# Designing a Minibinder Against an Alpha/Beta Hydrolase

The target is an alpha/beta hydrolase from bacteria.

Target sequence: MTGNISYKTSEGEVLTASTFFKSGTTYKGCLIFVHGFKGFKDWGFGPHLGQYFADSGFYVITFNFSHNGISGNNIEFTEINKFAANTYSREISELNELISAVKSGYFGQGVDKLKIGLIGHSRGGAVSIITAALNNNIEGLVTWSAVANFDRFSERQKKEWKEKGYLEVINSRTKQVMRLNLTFLEDITKNSSGKLNIKNALKQLRKPYLIIHGQQDMAVPIIEAETIFNWSNKENTEYLVIPNSGHTFDVKHPFEGSNIKFDKVLQKTNDFFNKYFS

Starting binder sequence: SEDVEELKRETLRRIKRALRFFERRGNKRLVRVVEILIELFERFLENGDKKEIEEIDNQLETFFDFYIPDDDDDEKIMESIREIISRLWRKVSG

Predicted complex (target, then binder):
Amino acid sequence: MTGNISYKTSEGEVLTASTFFKSGTTYKGCLIFVHGFKGFKDWGFGPHLGQYFADSGFYVITFNFSHNGISGNNIEFTEINKFAANTYSREISELNELISAVKSGYFGQGVDKLKIGLIGHSRGGAVSIITAALNNNIEGLVTWSAVANFDRFSERQKKEWKEKGYLEVINSRTKQVMRLNLTFLEDITKNSSGKLNIKNALKQLRKPYLIIHGQQDMAVPIIEAETIFNWSNKENTEYLVIPNSGHTFDVKHPFEGSNIKFDKVLQKTNDFFNKYFS
Amino acid sequence: SEDVEELKRETLRRIKRALRFFERRGNKRLVRVVEILIELFERFLENGDKKEIEEIDNQLETFFDFYIPDDDDDEKIMESIREIISRLWRKVSG
């Protein structure tokens, strides 16, 4: 079963979600997929992973952050002013509100009583680390190709950002030019020692955590996964490298099917949540 | 085809030149990226599977979505590699 539902945040922003589940069954848990920078819920593997974990007995939520640049269930970046005004502090706040909505029964009675796990990809992995460390409603975490640091910008880029008031970013598939307002950088800088500090979050994280990273990730080099693992509590953290695999585990957008590497990612993620949620 | 084989050779030469350039400049990030490119491209040369070259093209697309090189020359070098990979993929697929 696939559903569509929108959640209005306390600040009036809309989180558009897709739900994947088996009708008339008891669920093993609730899984929330957290997309990364320039990502969105319907990117390539999004619907596929939703169906996969639903078939495995989970209630699955994929969603668009309000300022990811997508309107509703679209796949085109039409909301460029929202994209430009985004911050990671906003994304953390919105993920926490979505988790609260699950616990309040917004996604249905019975779903509200489930253990909640996060699957975070790339920068959404880092958002998920922060959230899992601080939100007691999260009982398990898996990250796919997570970054170890939100501040990934050179001094040249930061200087230009401050001078212009924005940084240009490009969708390399469509060649669309978008902007990140200076507030994006200011949020990172202001909060780097506090609520956006991934190292401190990992030191506090006491929930089961599985790190998955492609050995040949060009966008986020494997050293970042090694760093995340080194900062993590080894008693509750597992680390899996996928050989001969990149940032998206060789999955494309638009989706053209899975592959042996991404199948392994799904299976290992599924095994992990079965172990801790069933 | 002889055109495809020459494009394969030129592609590898270009990637290897980029490696030496980034090594001399001390750009550790791009050294690692180009090392990955060489490994993947040599696998394509060994097995001839067009899916390998398609995957390199896709990884470069993802790379450019998330990384802006600091130096205009570094950016031009990486764009040149992306262009020749895309050309090769179209010829192999075609």
């Amino acid at each position: 079963m696939t559903g569509n539902i929108s959640y209005k945040t306390s600040e009036g922003e809309v989180l558009t979600a897709s739900t994947f589940f088996k009708s008339g069954t008891t669920y093993k848990g609730c899984l929330i997929f957290v997309h990364g920078f320039k990502g969105f819920k319907d990117w390539g593997f999004g619907p596929h992973l939703g169906q996969y974990f639903a078939d495995s007995g989970f209630y699955v939520i994929t969603f668009n952050f309000s300022h990811n640049g997508i309107s509703g269930n679209n796949i085109e970046f039409t909301e460029i002013n929202k994209f430009a005004a985004n911050t990671y502090s906003r994304e953390i706040s919105e993920l926490n509100e979505l988790i609260s909505a699950v616990k309040s029964g917004y996604f249905g009675q019975g779903v509200d009583k489930l253990k909640i796990g996060l699957i975070g990809h790339s920068r959404g992995g880092a958002v998920s680390i922060i959230t899992a460390a601080l939100n007691n409603n999260i009982e398990g975490l898996v990250t796919w190709s997570a970054v170890a640091n939100f501040d990934r910008f050179s001094e040249r880029q930061k200087k230009e950002w401050k001078e212009k008031g924005y940084l240009e970013v490009i969708n390399s598939r469509t060649k669309q030019v978008m902007r990140l307002n200076l507030t994006f950088l200011e949020d990172i800088t202001k909060n780097s020692s506090g609520k956006l500090n991934i190292k401190n979050a990992l030191k506090q994280l006491r929930k089961p955590y599985l790190i998955i990273h492609g050995q040949q990730d060009m966008a986020v080099p494997i050293i970042e996964a090694e760093t995340i693992f080194n900062w993590s509590n080894k008693e509750n953290t597992e680390y899996l490298v996928i050989p001969n695999s990149g940032h998206t585990f060789d999955v494309k957008h638009p989706f053209e099917g899975s592959n042996i590497k991404f199948d392994k990612v799904l299976q290992k993620t599924n095994d992990f949540f079965n172990k801790y949620f069933s | 085809s002889e055109d495809v084989e020459e494009l394969k050779r030129e592609t590898l030469r270009r990637i290897k030149r980029a490696l030496r350039f980034f090594e001399r400049r001390g750009n550790k990030r791009l050294v690692r990226v180009v090392e990955i490119l060489i490994e993947l491209f040599e696998r394509f040369l060994e097995n001839g599977d067009k899916k390998e070259i398609e995957e390199i093209d896709n990884q470069l697309e993802t790379f450019f979505d998330f990384y802006i090189p600091d130096d205009d020359d570094d950016e031009k070098i990486m764009e040149s590699i992306r262009e020749i990979i895309s050309r090769l993929w179209r010829k192999v697929s075609g």

The complexes described here, and the verdicts on them, were computed; nothing was measured at the bench.

## E61→Q + D71→P + R82→L

This candidate changed three binder positions. E61, on helix 3, formed a backbone hydrogen bond to the target's S172 and packed against S172 and R173. D71, in the loop before helix 4, made only slight contact with the target's R156. R82, on helix 4, reached the backbone of S172 with a side-chain hydrogen bond, although it also sat near the like-charged K175.

Per the model, binding moved sharply downward relative to the parent sequence, which stayed in place. The binder settled in a different pose. There Q61 hydrogen-bonded to the target's S154 and R156 and packed on Q157, P71 packed on A219 and H247, and L82 had no lasting contact. The loss probably reflects the displaced interface as a whole, and no single replacement can be blamed.

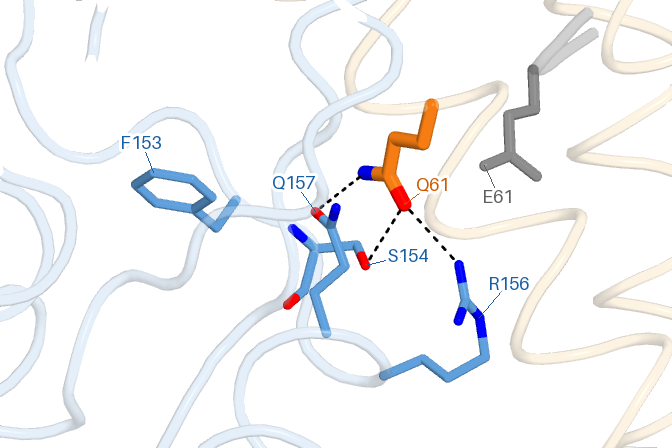
E61→Q, with the old side chain in gray, the new one in orange and the target's F153, S154, R156 and Q157 in blue; the old binder is laid onto the new pose. Dashes in these pictures mark polar contacts in a single prediction; the text follows the consensus of the predictions, so the two can differ.

## T62→I

T62 sits on helix 3 of the binder, where it packed against the target's H247.

With this replacement applied, binding was predicted to go up, by a clear margin, and T62→I was carried into the parent sequence. I62 still packed on H247 and now also on T248. A likely reason is that isoleucine's larger, fully nonpolar side chain filled more of the space beside these two target residues.

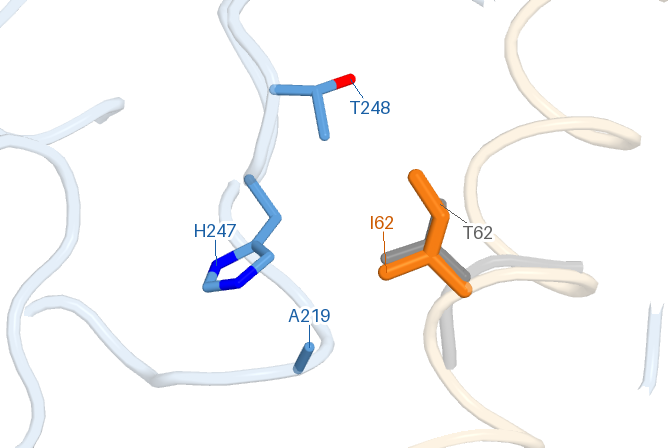
T62→I beside the target's A219, H247 and T248.

## L40→Y + F63→L + F66→H

L40, on helix 2, packed on the target's Q216. On helix 3, F63 packed on M218, and F66 packed on R123, A219 and H247.

The predicted affinity showed a large loss, and the parent sequence was kept. The model gave no trustworthy placement for this candidate, so its new contacts cannot be read. All three replacements altered side chains that had packed on the target, which may have undermined the interface, but their separate effects are unknown.

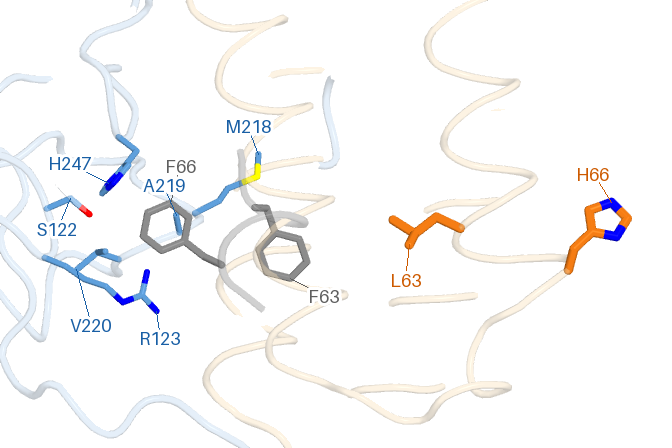
F63→L and F66→H laid onto the parent's pose, with the target's S122, R123, M218, A219, V220 and H247.

## R82→Y

Here R82 was replaced alone. In the parent sequence it still hydrogen-bonded through its side chain to the backbone of the target's S172, with K175's like charge nearby.

The consequence was preserved binding, as far as the prediction could tell, and the parent sequence stood. Y82 made only a glancing contact with S172. Perhaps the lost hydrogen bond was offset by relief from the repulsion between R82 and K175; either way, arginine did not appear essential here.

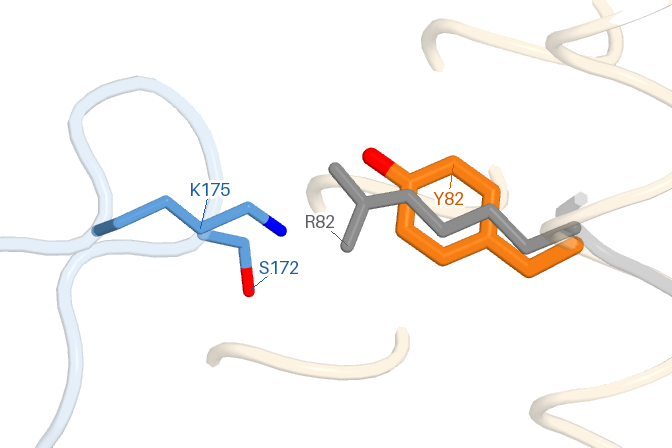
R82→Y near the target's S172 and K175.

## D65→N

D65, on helix 3, was among the binder's busiest residues. Its side chain formed a salt bridge with the target's K38 and hydrogen bonds to S172, including to that residue's backbone. Its own backbone also hydrogen-bonded to K38, and it packed on both residues.

The interface with the target was predicted to bind no differently, so the replacement was not carried forward. N65 lost the salt bridge but kept the hydrogen bonds to K38 and S172. Asparagine is close in size to aspartate and still polar, which probably explains why so much survived. Elsewhere, the binder's F66 lost its packing on R123 and A219, while I68 gained packing on F37 and F153.

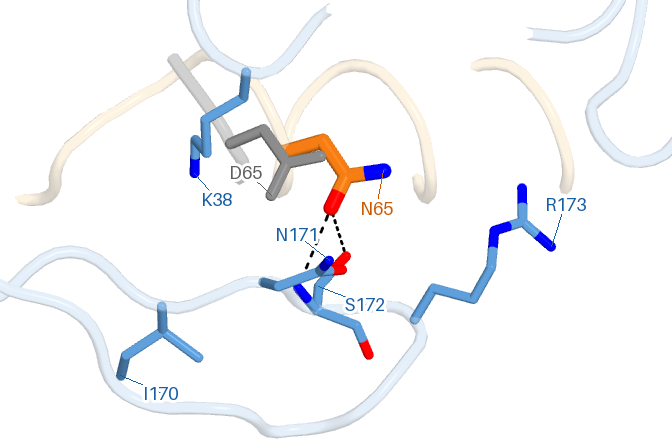
D65→N among the target's K38, I170, N171, S172 and R173.

## R32→W

R32, on helix 2, lay at the interface's edge, with little more than a brush against the target's I222.

Adding this replacement was expected to make binding neither tighter nor weaker, and the parent sequence remained. W32 packed on the target's P221 and I222, as a large aromatic side chain readily can. However, the binder's F63 lost its packing on M218, which may have cancelled the gain.

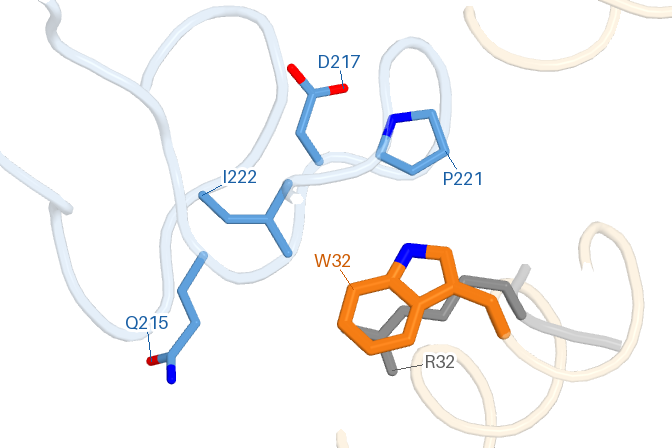
R32→W near the target's Q215, D217, P221 and I222.

## F66→N

F66, on helix 3, packed on the target's R123, A219 and H247. This candidate exchanged that large aromatic side chain for a small polar one.

Per the model, binding moved upward relative to the parent sequence, and F66→N was carried forward alongside T62→I. N66 gave up the packing on H247, kept contact with A219 and gained a hydrogen bond to R123. The likely reason is that a polar side chain suited the charged, polar R123 better than an aromatic ring did.

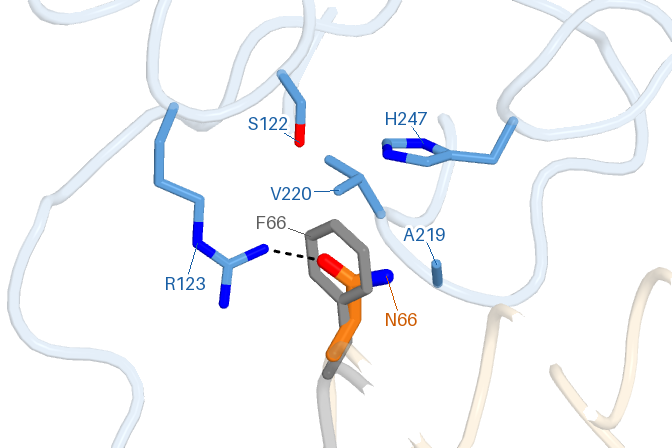
F66→N beside the target's S122, R123, A219, V220 and H247.

## V33→M + E61→K + D65→F

V33, on helix 2, packed on the target's M218. E61 retained its backbone hydrogen bond to S172 and its packing on S172 and R173. D65 held its salt bridge with K38 and its hydrogen bonds to K38 and S172.

With all three replacements applied, binding was predicted to go down by a wide margin, and the parent sequence was retained. Again no reliable placement emerged, so there are no new contacts to interpret. One plausible factor is charge: the candidate removed two negative side chains from a region containing the target's K38 and R173, and added a positive one. The three effects cannot be separated.

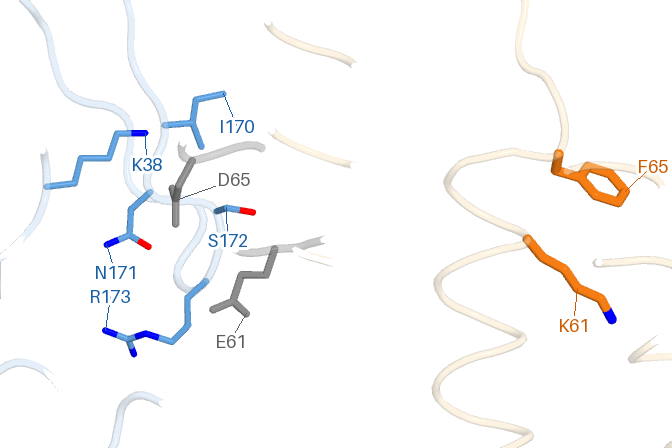
E61→K and D65→F laid onto the parent's pose, with the target's K38, I170, N171, S172 and R173.

## D70→R

D70 lies in the loop between helices 3 and 4. Its side chain hydrogen-bonded to the target's S154 and to the backbone of R156, its own backbone also hydrogen-bonded to R156, and it packed on S154.

The predicted affinity showed a plain loss, and the replacement was dropped. R70 made only slight contact with S154, although the binder's I68 gained packing on F153. Losing D70's hydrogen bonds is the likeliest cause.

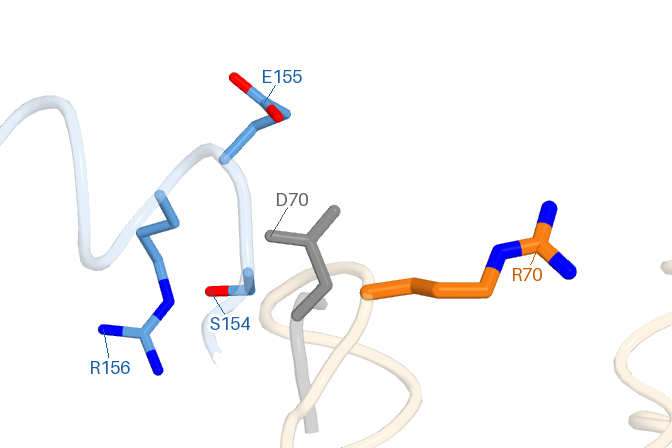
D70→R near the target's S154, E155 and R156.

## E75→K

E75, on helix 4, formed a salt bridge with the target's R156. Lysine reversed its charge.

The consequence was preserved binding in the prediction, with no change to the parent sequence. K75 had no steady contact with the target. Nearby, P69 lost its backbone hydrogen bond to R156 and D70 lost its side-chain bond to that residue's backbone, while D70 gained packing on R156. These contacts do not readily explain why the losses cost so little.

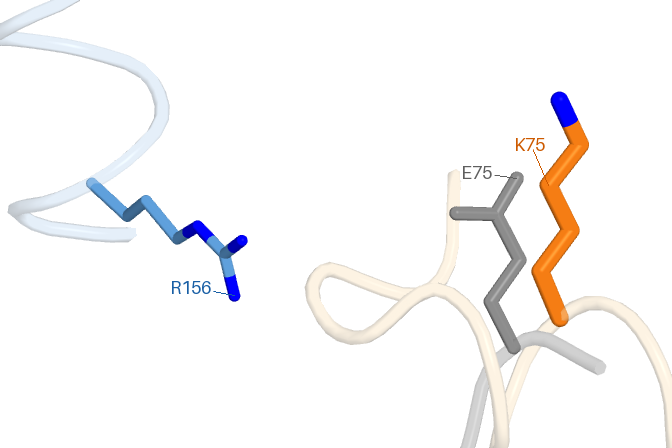
E75→K and the target's R156.

## Q59→D

Q59, on helix 3, packed on the target's M218.

This candidate's interface was predicted to bind no differently, and the parent sequence stayed. D59 kept the packing on M218 but placed a negative charge near the target's D250, and the binder's E55 lost its packing on D250. The retained contact with M218 may account for the tolerance, though the added like charge offered no visible benefit.

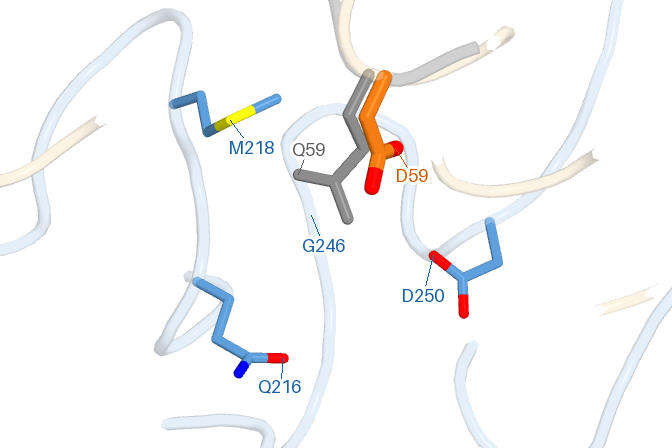
Q59→D among the target's Q216, M218, G246 and D250.

## D70→Q

This candidate returned to D70, with its hydrogen bonds to the target's S154 and R156, and tried a neutral polar side chain.

Adding the replacement was expected to make binding much weaker, so D70 was kept. Q70 made only slight contacts with S154, R156 and Q157. Elsewhere, P69 lost its backbone hydrogen bond to R156, and R82 lost its bond to the backbone of S172. Since glutamine carries no charge to repel R156, repulsion alone cannot explain why both replacements at this position failed in prediction; the loss of D70's hydrogen bonds fits both.

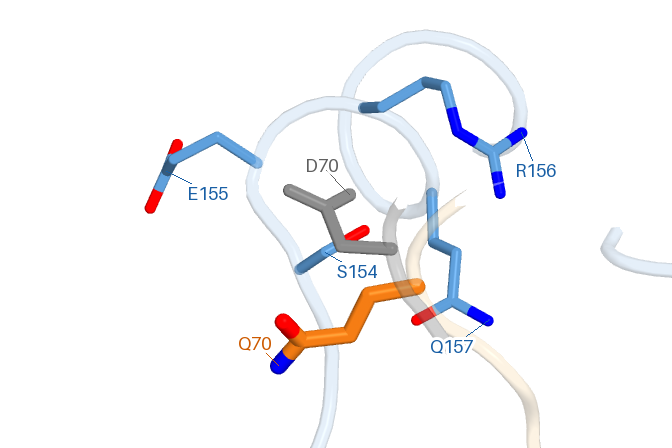
D70→Q near the target's S154, E155, R156 and Q157.

## E54→D + E55→Q + D72→P

On helix 3, E54 formed a salt bridge with the target's K252 and packed on it, with E256's like charge close by. E55 packed on D250 despite their matching charges. D72, at the start of helix 4, formed a salt bridge with R156.

Per the model, binding moved clearly upward relative to the parent sequence, and all three replacements were carried forward. D54 kept the salt bridge, Q55 kept the packing on D250 without a negative charge, and P72 exchanged its salt bridge for packing on R156. Relief of the repulsion at D250 is a reasonable partial explanation, but the gain belongs to the set.

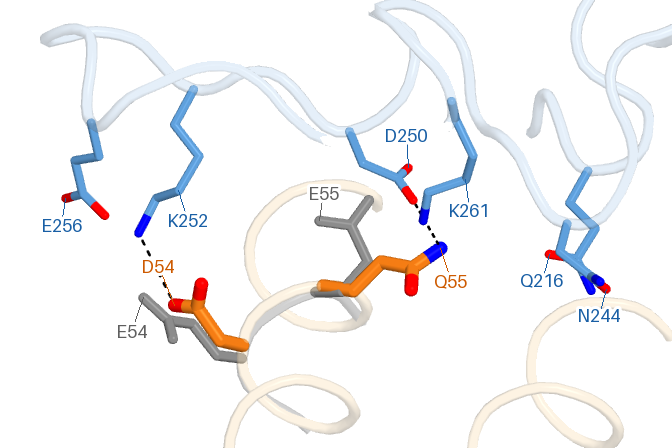
E54→D and E55→Q among the target's Q216, N244, D250, K252, E256 and K261.

## R29→H + Q55→H + E79→Q

R29, on helix 2, hydrogen-bonded through its side chain to the backbones of the target's M218 and A219 and packed on P221, with R152's like charge nearby. Q55 packed on D250. E79, on helix 4, had no steady contact.

With these replacements applied, binding was predicted to stay flat, and the parent sequence was unchanged. H29 kept the bond to M218's backbone and the packing on P221, H55 still packed on D250, and Q79 remained without steady contact. The survival of these main contacts probably explains the result.

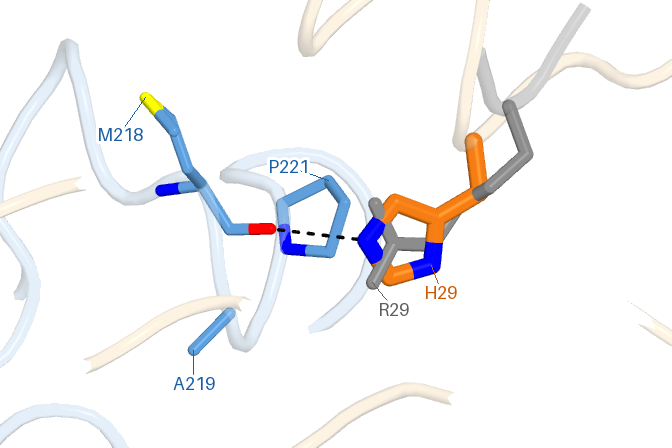
R29→H beside the target's M218, A219 and P221.

## The best design

The best design carries T62→I, F66→N, E54→D, E55→Q and D72→P. Its predicted binding is far better than the starting binder's, and its modelled interface is confident.

Final binder sequence: SEDVEELKRETLRRIKRALRFFERRGNKRLVRVVEILIELFERFLENGDKKEIDQIDNQLEIFFDNYIPDDPDDEKIMESIREIISRLWRKVSG

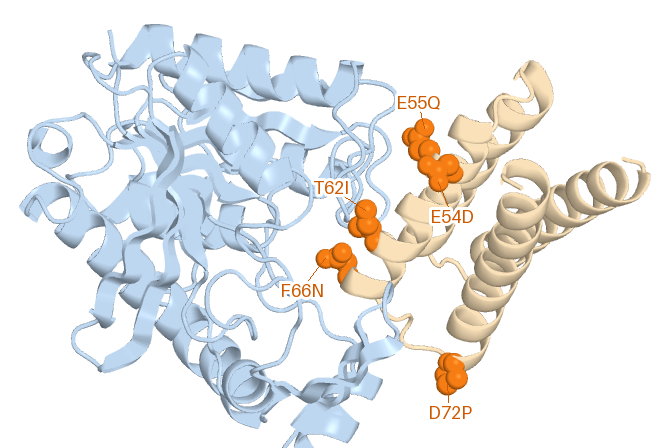
The whole final complex, with the target in pale blue, the binder in pale orange and the side chains that differ from the start shown as orange spheres.

## What this target wants from a binder

The predictions favor a nonpolar side chain at 62, against the target's H247 and T248, and a small polar one at 66, beside R123. V33, I36, L37, L60 and F63 form a greasy patch around M218; disturbing it looks risky, though it was altered only in combinations.

D70 is the clearest position to preserve: both replacements lost its hydrogen bonds to S154 and R156 and were predicted to bind worse. At 65, a polar side chain that can hydrogen-bond near K38 and S172 seems sufficient, since asparagine held steady; phenylalanine appeared only in a failed combination. Acidic D54 pairs with K252, while neutral Q55 avoids D250's like charge, though their benefit was never separated from that of P72.

Positions 32, 59, 75 and 82 each tolerated the single replacement tried, so they offer room for change. Above all, the predictions caution against replacing several contact residues at once, because a failure then reveals little about its cause.